Mutating an antibody Fv against a SUKH-3 domain protein

The target is a SUKH-3 domain-containing protein from Bacillota.

Target sequence: MNISNIVLERLKNAGWYDGRTIQLDGVKKLLVSRGFELFGSAENFLKQYGMLEISFPDPNPSFNITEFIHFNPEIAMGDAIEKDYFEELEDSIREKVVVLGETARRNMFLVVTPSEKYYGYTEGCIVKYGDSTIEALETICLPKTPKRI

Starting Fv: VH: EVQLVESGGGLVQPGGSLRLSCAASGFIFLDYHMNWVRQAPGKGLEWVGEISNLYVDGTTHYAESVKGRFTISRDDSKNSLYLQMNSLKTEDTAVYYCARSPPRRYRPGLSDYDTDPWGQGTTVTVSS VL: DIVMTQTPLSLSVTPGQPASISCKSSQSLRRGSNRNYLNWVLQKPGQSPQRLIYEASNRASGVPDRFSGSGSGTDFTLKISRVEAEDVGVYYCMQTLSGSTFGQGTKLEIK

All structures and binding outcomes here are computed predictions, not measurements.

For the H:D31Y+H:V56E+H:R105S+L:S33R variant, predicted binding deteriorates. (H: and L: mark the binder's heavy and light chains, each numbered sequentially; target residues have no prefix.) In the starting design, H:Asp31 forms a salt bridge with Arg105, H:Val56 rests against Cys125, and H:Arg105 pairs with Glu102 while lying against Phe109. The variant cannot be placed reliably on the target, so the cost of removing these charge pairs is only an inference. The starting design remains the template, the best design so far and the base for further mutations.

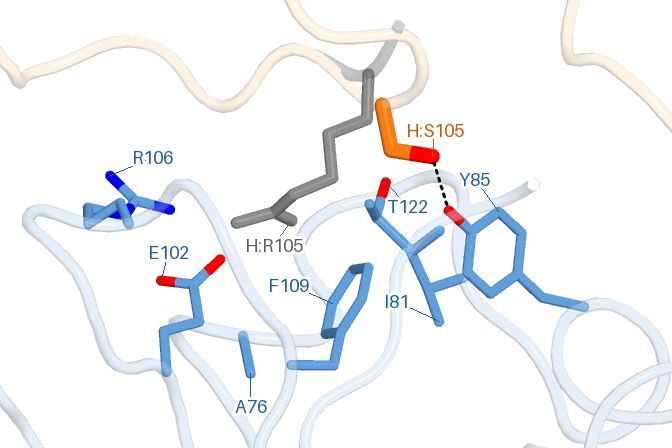
H:R105S is shown near Glu102, Arg106 and Phe109, with the old side chain gray, the new one orange and target residues blue. The close-ups each come from a single predicted structure, whose polar contacts are dashed; a bond that most other predictions lack is treated as absent in the text.

With H:L30W+H:R105W+L:G32R+L:S33N in place, the Fv is expected to bind worse. Bulky tryptophans replace H:Leu30, which sits against Phe63 and Ile65, and H:Arg105, the partner of Glu102. Crowding or lost charge could be responsible, but there is no dependable structure to check.

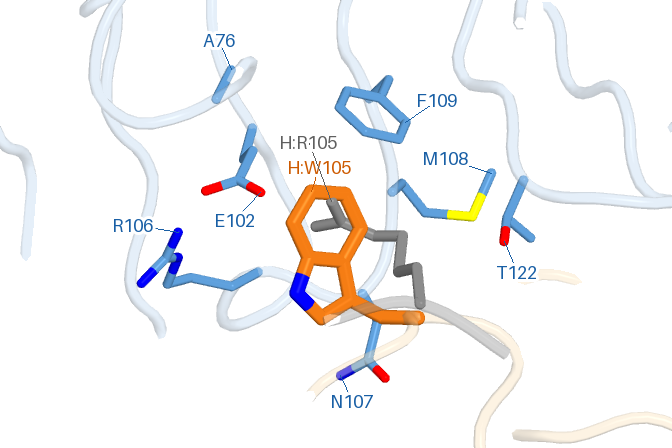
H:R105W is shown with target residues Glu102, Asn107, Met108 and Phe109.

Against the target, the H:D31Y+L:G32I form is predicted to perform far worse than the template. Tyrosine cannot reproduce the salt bridge from H:Asp31 to Arg105, and isoleucine adds a branched side chain where L:Gly32 only grazes Asp84. The new arrangement is uncertain, and either mutation could contribute.

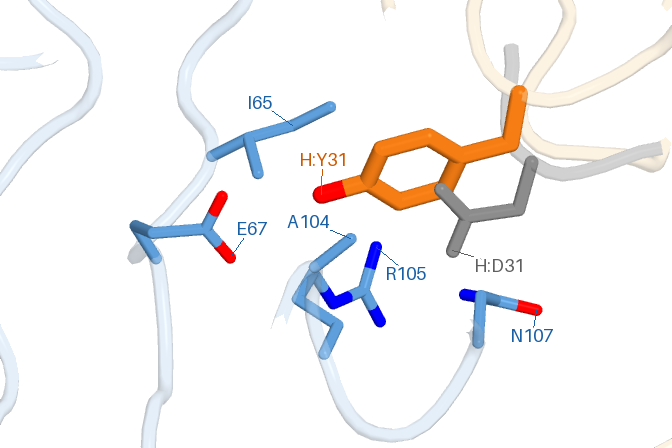
H:D31Y is shown with target residues Ala104, Arg105 and Asn107.

When H:D31R+H:R105F+H:P108Q+L:R31Y is modeled, the complex is strongly destabilized. The mutations remove the charged partners of Arg105, Glu102 and Glu88, the last being L:Arg31. H:D31R also puts a positive charge at a position facing Arg105. An electrostatic mismatch is plausible, although no trustworthy pose emerges.

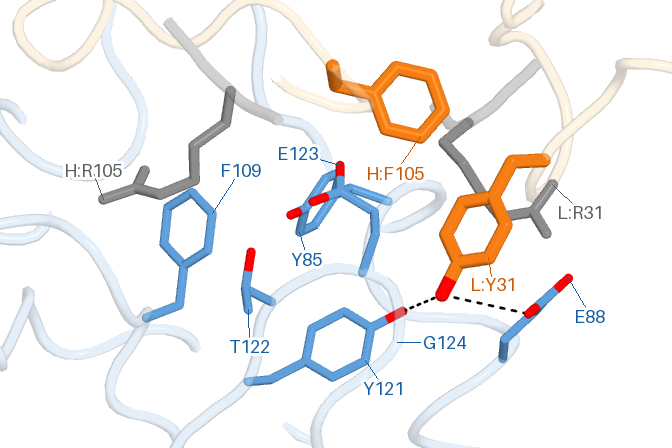
H:R105F and L:R31Y are shown with target residues Tyr85, Glu88, Phe109 and Glu123.

The prediction for H:L30I+H:S52R+H:R105H+H:G109Y is highly favorable. In CDR-H3, the third heavy-chain binding loop, H:His105 trades arginine's salt bridge for hydrogen bonds to Glu102, Thr122 and the Asn107 backbone, and nestles against Asn107, Met108 and Phe109. A compact polar ring may suit this partly polar, partly greasy site. H:Ile30 keeps leucine's contacts, while H:Arg52 and H:Tyr109 only brush the target.

Elsewhere, Glu123 gains a hydrogen bond from H:His33 and a salt bridge from H:Arg104, while H:Val56 and H:Thr59 lose their hydrogen bonds to Arg148. No mutation can be credited alone, and all four pass into the new template.

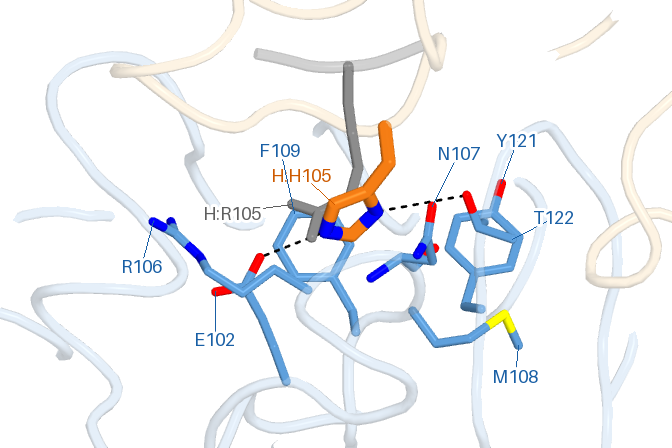
H:R105H is shown with target residues Glu102, Asn107, Met108, Phe109 and Thr122.

The H:H33E+H:Y109E variant's predicted engagement with the target remains about steady. H:Glu109 turns a glancing contact with Arg106 into a salt bridge. However, H:Glu33 gives up histidine's hold on Glu123, H:Arg104 loses its bonds to that residue, and H:Tyr55 loses its hydrogen bond to Arg105. Gains and losses may cancel, and the template is unchanged.

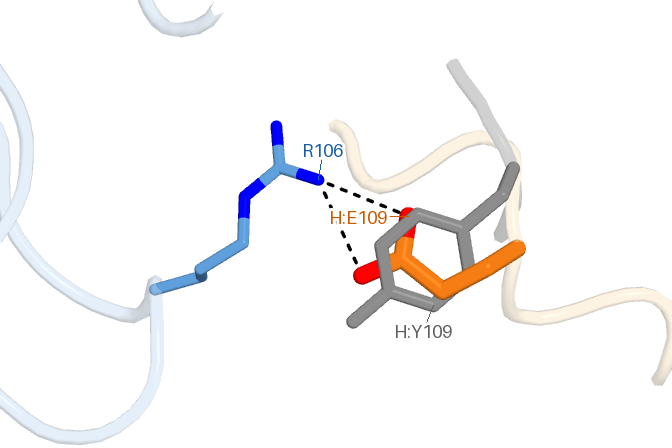
H:Y109E is shown with target residue Arg106.

For the L:R31K+L:G32Y variant, computed binding improves. In CDR-L1, L:Tyr32 settles against Tyr85, which glycine hardly reached. L:Lys31 skims Glu88, whereas the arginine it replaces has no stable contact in the template. The added aromatic packing is the more obvious explanation, although the mutations are not tested separately. Both join the template.

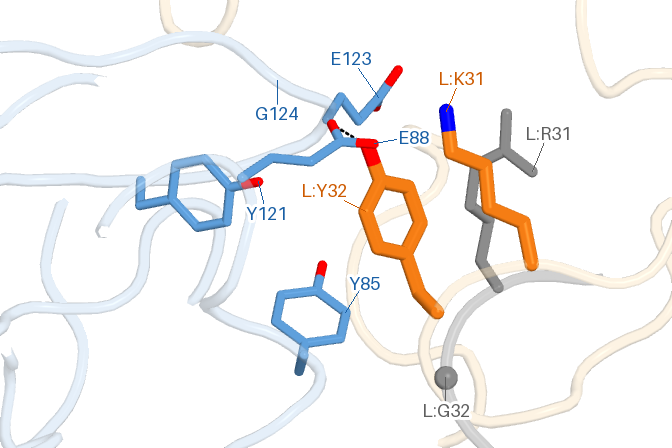
L:G32Y and L:R31K are shown with target residues Tyr85, Glu88 and Tyr121.

With H:V56Q+H:H105T in place, the Fv is predicted to bind worse. In the current template, H:Val56 of CDR-H2 lies against Glu123 and Cys125, and its backbone again bonds to Arg148. Glutamine exchanges these contacts for a hydrogen bond to the Glu123 backbone. H:Thr105 also bonds to Glu123, leaving the site histidine occupied by Glu102 and Phe109. The new polar contacts apparently do not repay the lost packing.

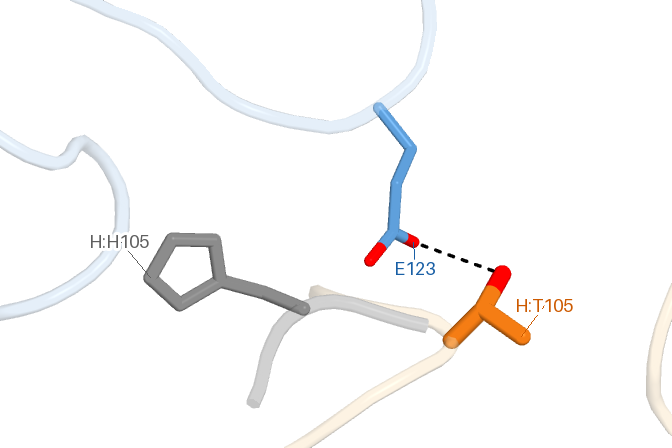
H:H105T is shown with target residue Glu123, with the old binder laid onto the new pose.

The H:Y55R+H:V56H+H:D57E+H:H105L form performs on a par with the template in the prediction. H:Arg55 loses tyrosine's hydrogen bond to Arg105 and brings a like charge near it, but contacts Met108 and Cys125. H:His56 stays against Cys125, and H:Glu57 gains a salt bridge to Arg148. H:Leu105 leaves histidine's site for Glu123, while H:Arg104 picks up Glu102. Such compensation may explain why histidine can be spared here. The template stays.

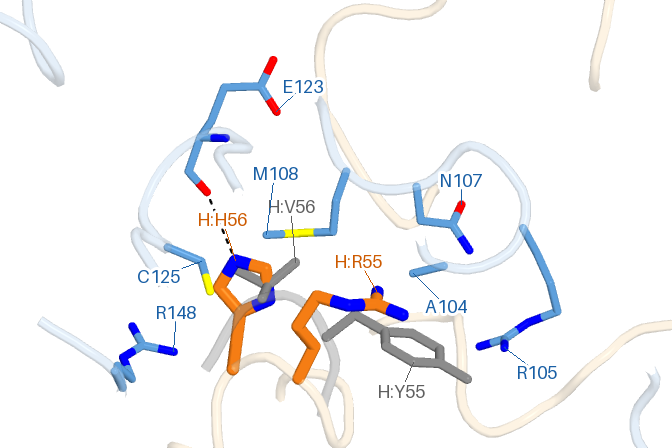
H:Y55R and H:V56H are shown with target residues Arg105, Met108, Glu123, Cys125 and Arg148.

When H:I28E+H:L54Y+H:V56L+H:Y106K is modeled, the complex is destabilized. The template's H:Tyr106 hydrogen-bonds to Asp79 and rests on Ala80 and Ile81, whereas lysine bonds only to the Arg106 backbone. Next door, H:His105 loses Glu102 and Met108. These CDR-H3 losses may outweigh the new packing of H:Tyr54 on Phe63 and H:Leu56 on Thr122.

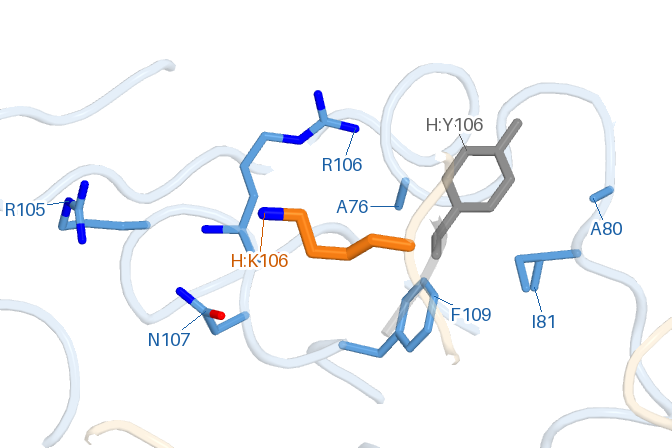
H:Y106K is shown with target residues Ala80, Ile81 and Arg106.

The computed effect of H:R104E+L:R35K is unfavorable. H:Arg104 forms a salt bridge with Glu123, so glutamate here replaces attraction with neighboring negative charges. The pose shifts, H:His33 lets go of Glu123, and H:Tyr106 loses contacts with Asp79 and Ala80. Since L:Lys35 scarcely reaches the target, the charge reversal is the likelier cause.

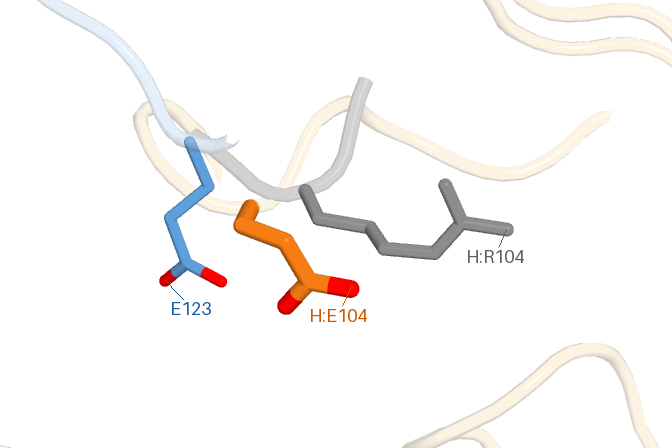
H:R104E is shown with target residue Glu123.

The H:V56A+H:D57G+H:Y106R+H:T115N variant's engagement is expected to hold roughly steady. H:Arg106 gives up tyrosine's contacts, H:Ala56 keeps only Glu123, and H:Asn115, like threonine, makes no lasting contact. In return, the H:Gly57 backbone bonds to Arg148, and H:Arg52 gains a salt bridge and a hydrogen bond with Glu123. Losing the tyrosine thus seems tolerable when other contacts improve, but the template is retained.

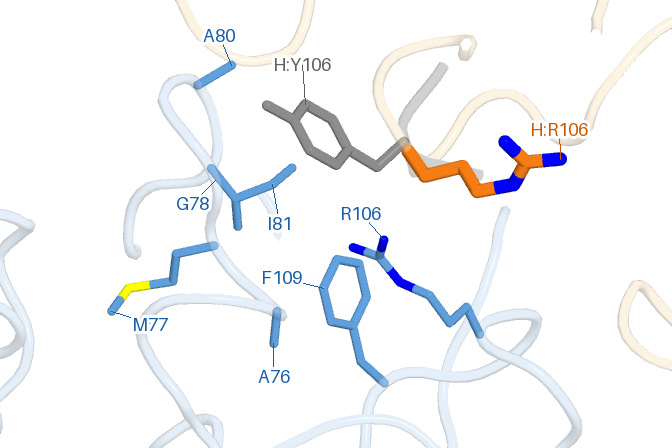
H:Y106R is shown with target residues Ala80, Ile81 and Arg106.

For the H:V56G+H:H105R+H:Y106R+H:L110N variant, modeled binding deteriorates. H:Gly56 and H:Arg105 make only faint contacts where valine and histidine packed against the target. This time H:Arg106 bonds to the Ile75 and Ala76 backbones and lies along Met77, Ile81 and Phe109, but it also approaches the target's own positive Arg106. That repulsion and the lost packing may together explain the decline.

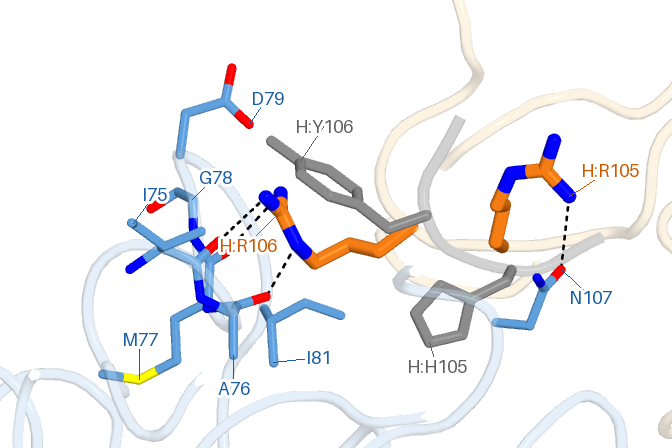
H:Y106R and H:H105R are shown with target residues Ile75, Ala76, Met77, Ile81 and Asn107.

With H:D31Q+H:D57W in place, the Fv is expected to bind worse. H:Trp57 covers Cys125, Val127 and Arg148, where aspartate made little contact. Neutral H:Gln31, however, exchanges the Arg105 salt bridge for a hydrogen bond to that residue's backbone. H:Tyr55 also loses its bond to Arg105, and H:Tyr106 loses contacts with Asp79 and Ala80. The extra packing seems insufficient to offset these losses.

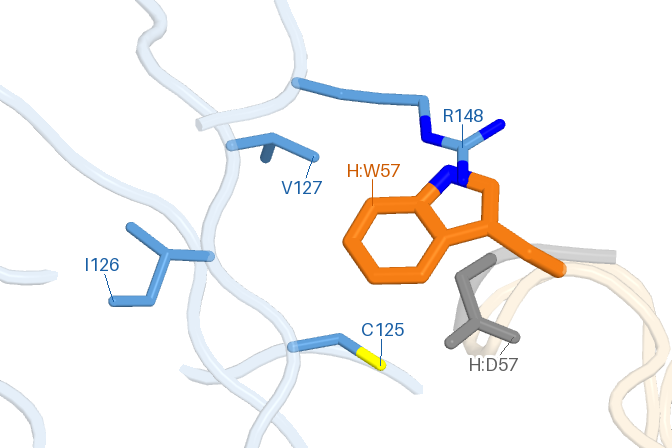
H:D57W is shown with target residues Cys125, Val127 and Arg148.

The best design overall carries H:L30I+H:S52R+H:R105H+H:G109Y+L:R31K+L:G32Y. It is predicted to bind far better than the starting Fv, with moderate confidence in the modeled interface.

Final Fv: VH: EVQLVESGGGLVQPGGSLRLSCAASGFIFIDYHMNWVRQAPGKGLEWVGEIRNLYVDGTTHYAESVKGRFTISRDDSKNSLYLQMNSLKTEDTAVYYCARSPPRHYRPYLSDYDTDPWGQGTTVTVSS VL: DIVMTQTPLSLSVTPGQPASISCKSSQSLRKYSNRNYLNWVLQKPGQSPQRLIYEASNRASGVPDRFSGSGSGTDFTLKISRVEAEDVGVYYCMQTLSGSTFGQGTKLEIK

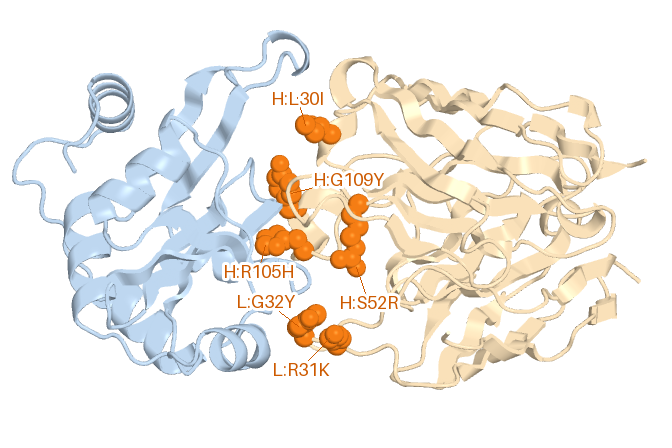
The final complex is shown with the target pale blue, the binder pale orange and side chains that differ from the start as orange spheres.

The predictions favor a binder that matches this target's charges, with an acid at H:31 facing Arg105 and a base at H:104 facing Glu123, supported by H:His33. They favor a compact polar ring at H:105, where histidine bonds to Glu102 and fits against Asn107, Met108 and Phe109. Tyrosines suit L:32 beside Tyr85, H:55 beside Arg105, and H:106 along Asp79 to Ile81. Modest aliphatic side chains suit H:30 by Phe63 and H:56 by Cys125.

Because every variant combines mutations, these preferences are inferences. The predictions argue against replacing H:Asp31, since every variant that does so fares worse, and against placing an acid at H:104. Variants that replace H:Val56, H:His105 or H:Tyr106 at best break even, and then only with new contacts elsewhere. An added salt bridge or large aromatic group is not enough to expect better binding when established contacts are lost along the way.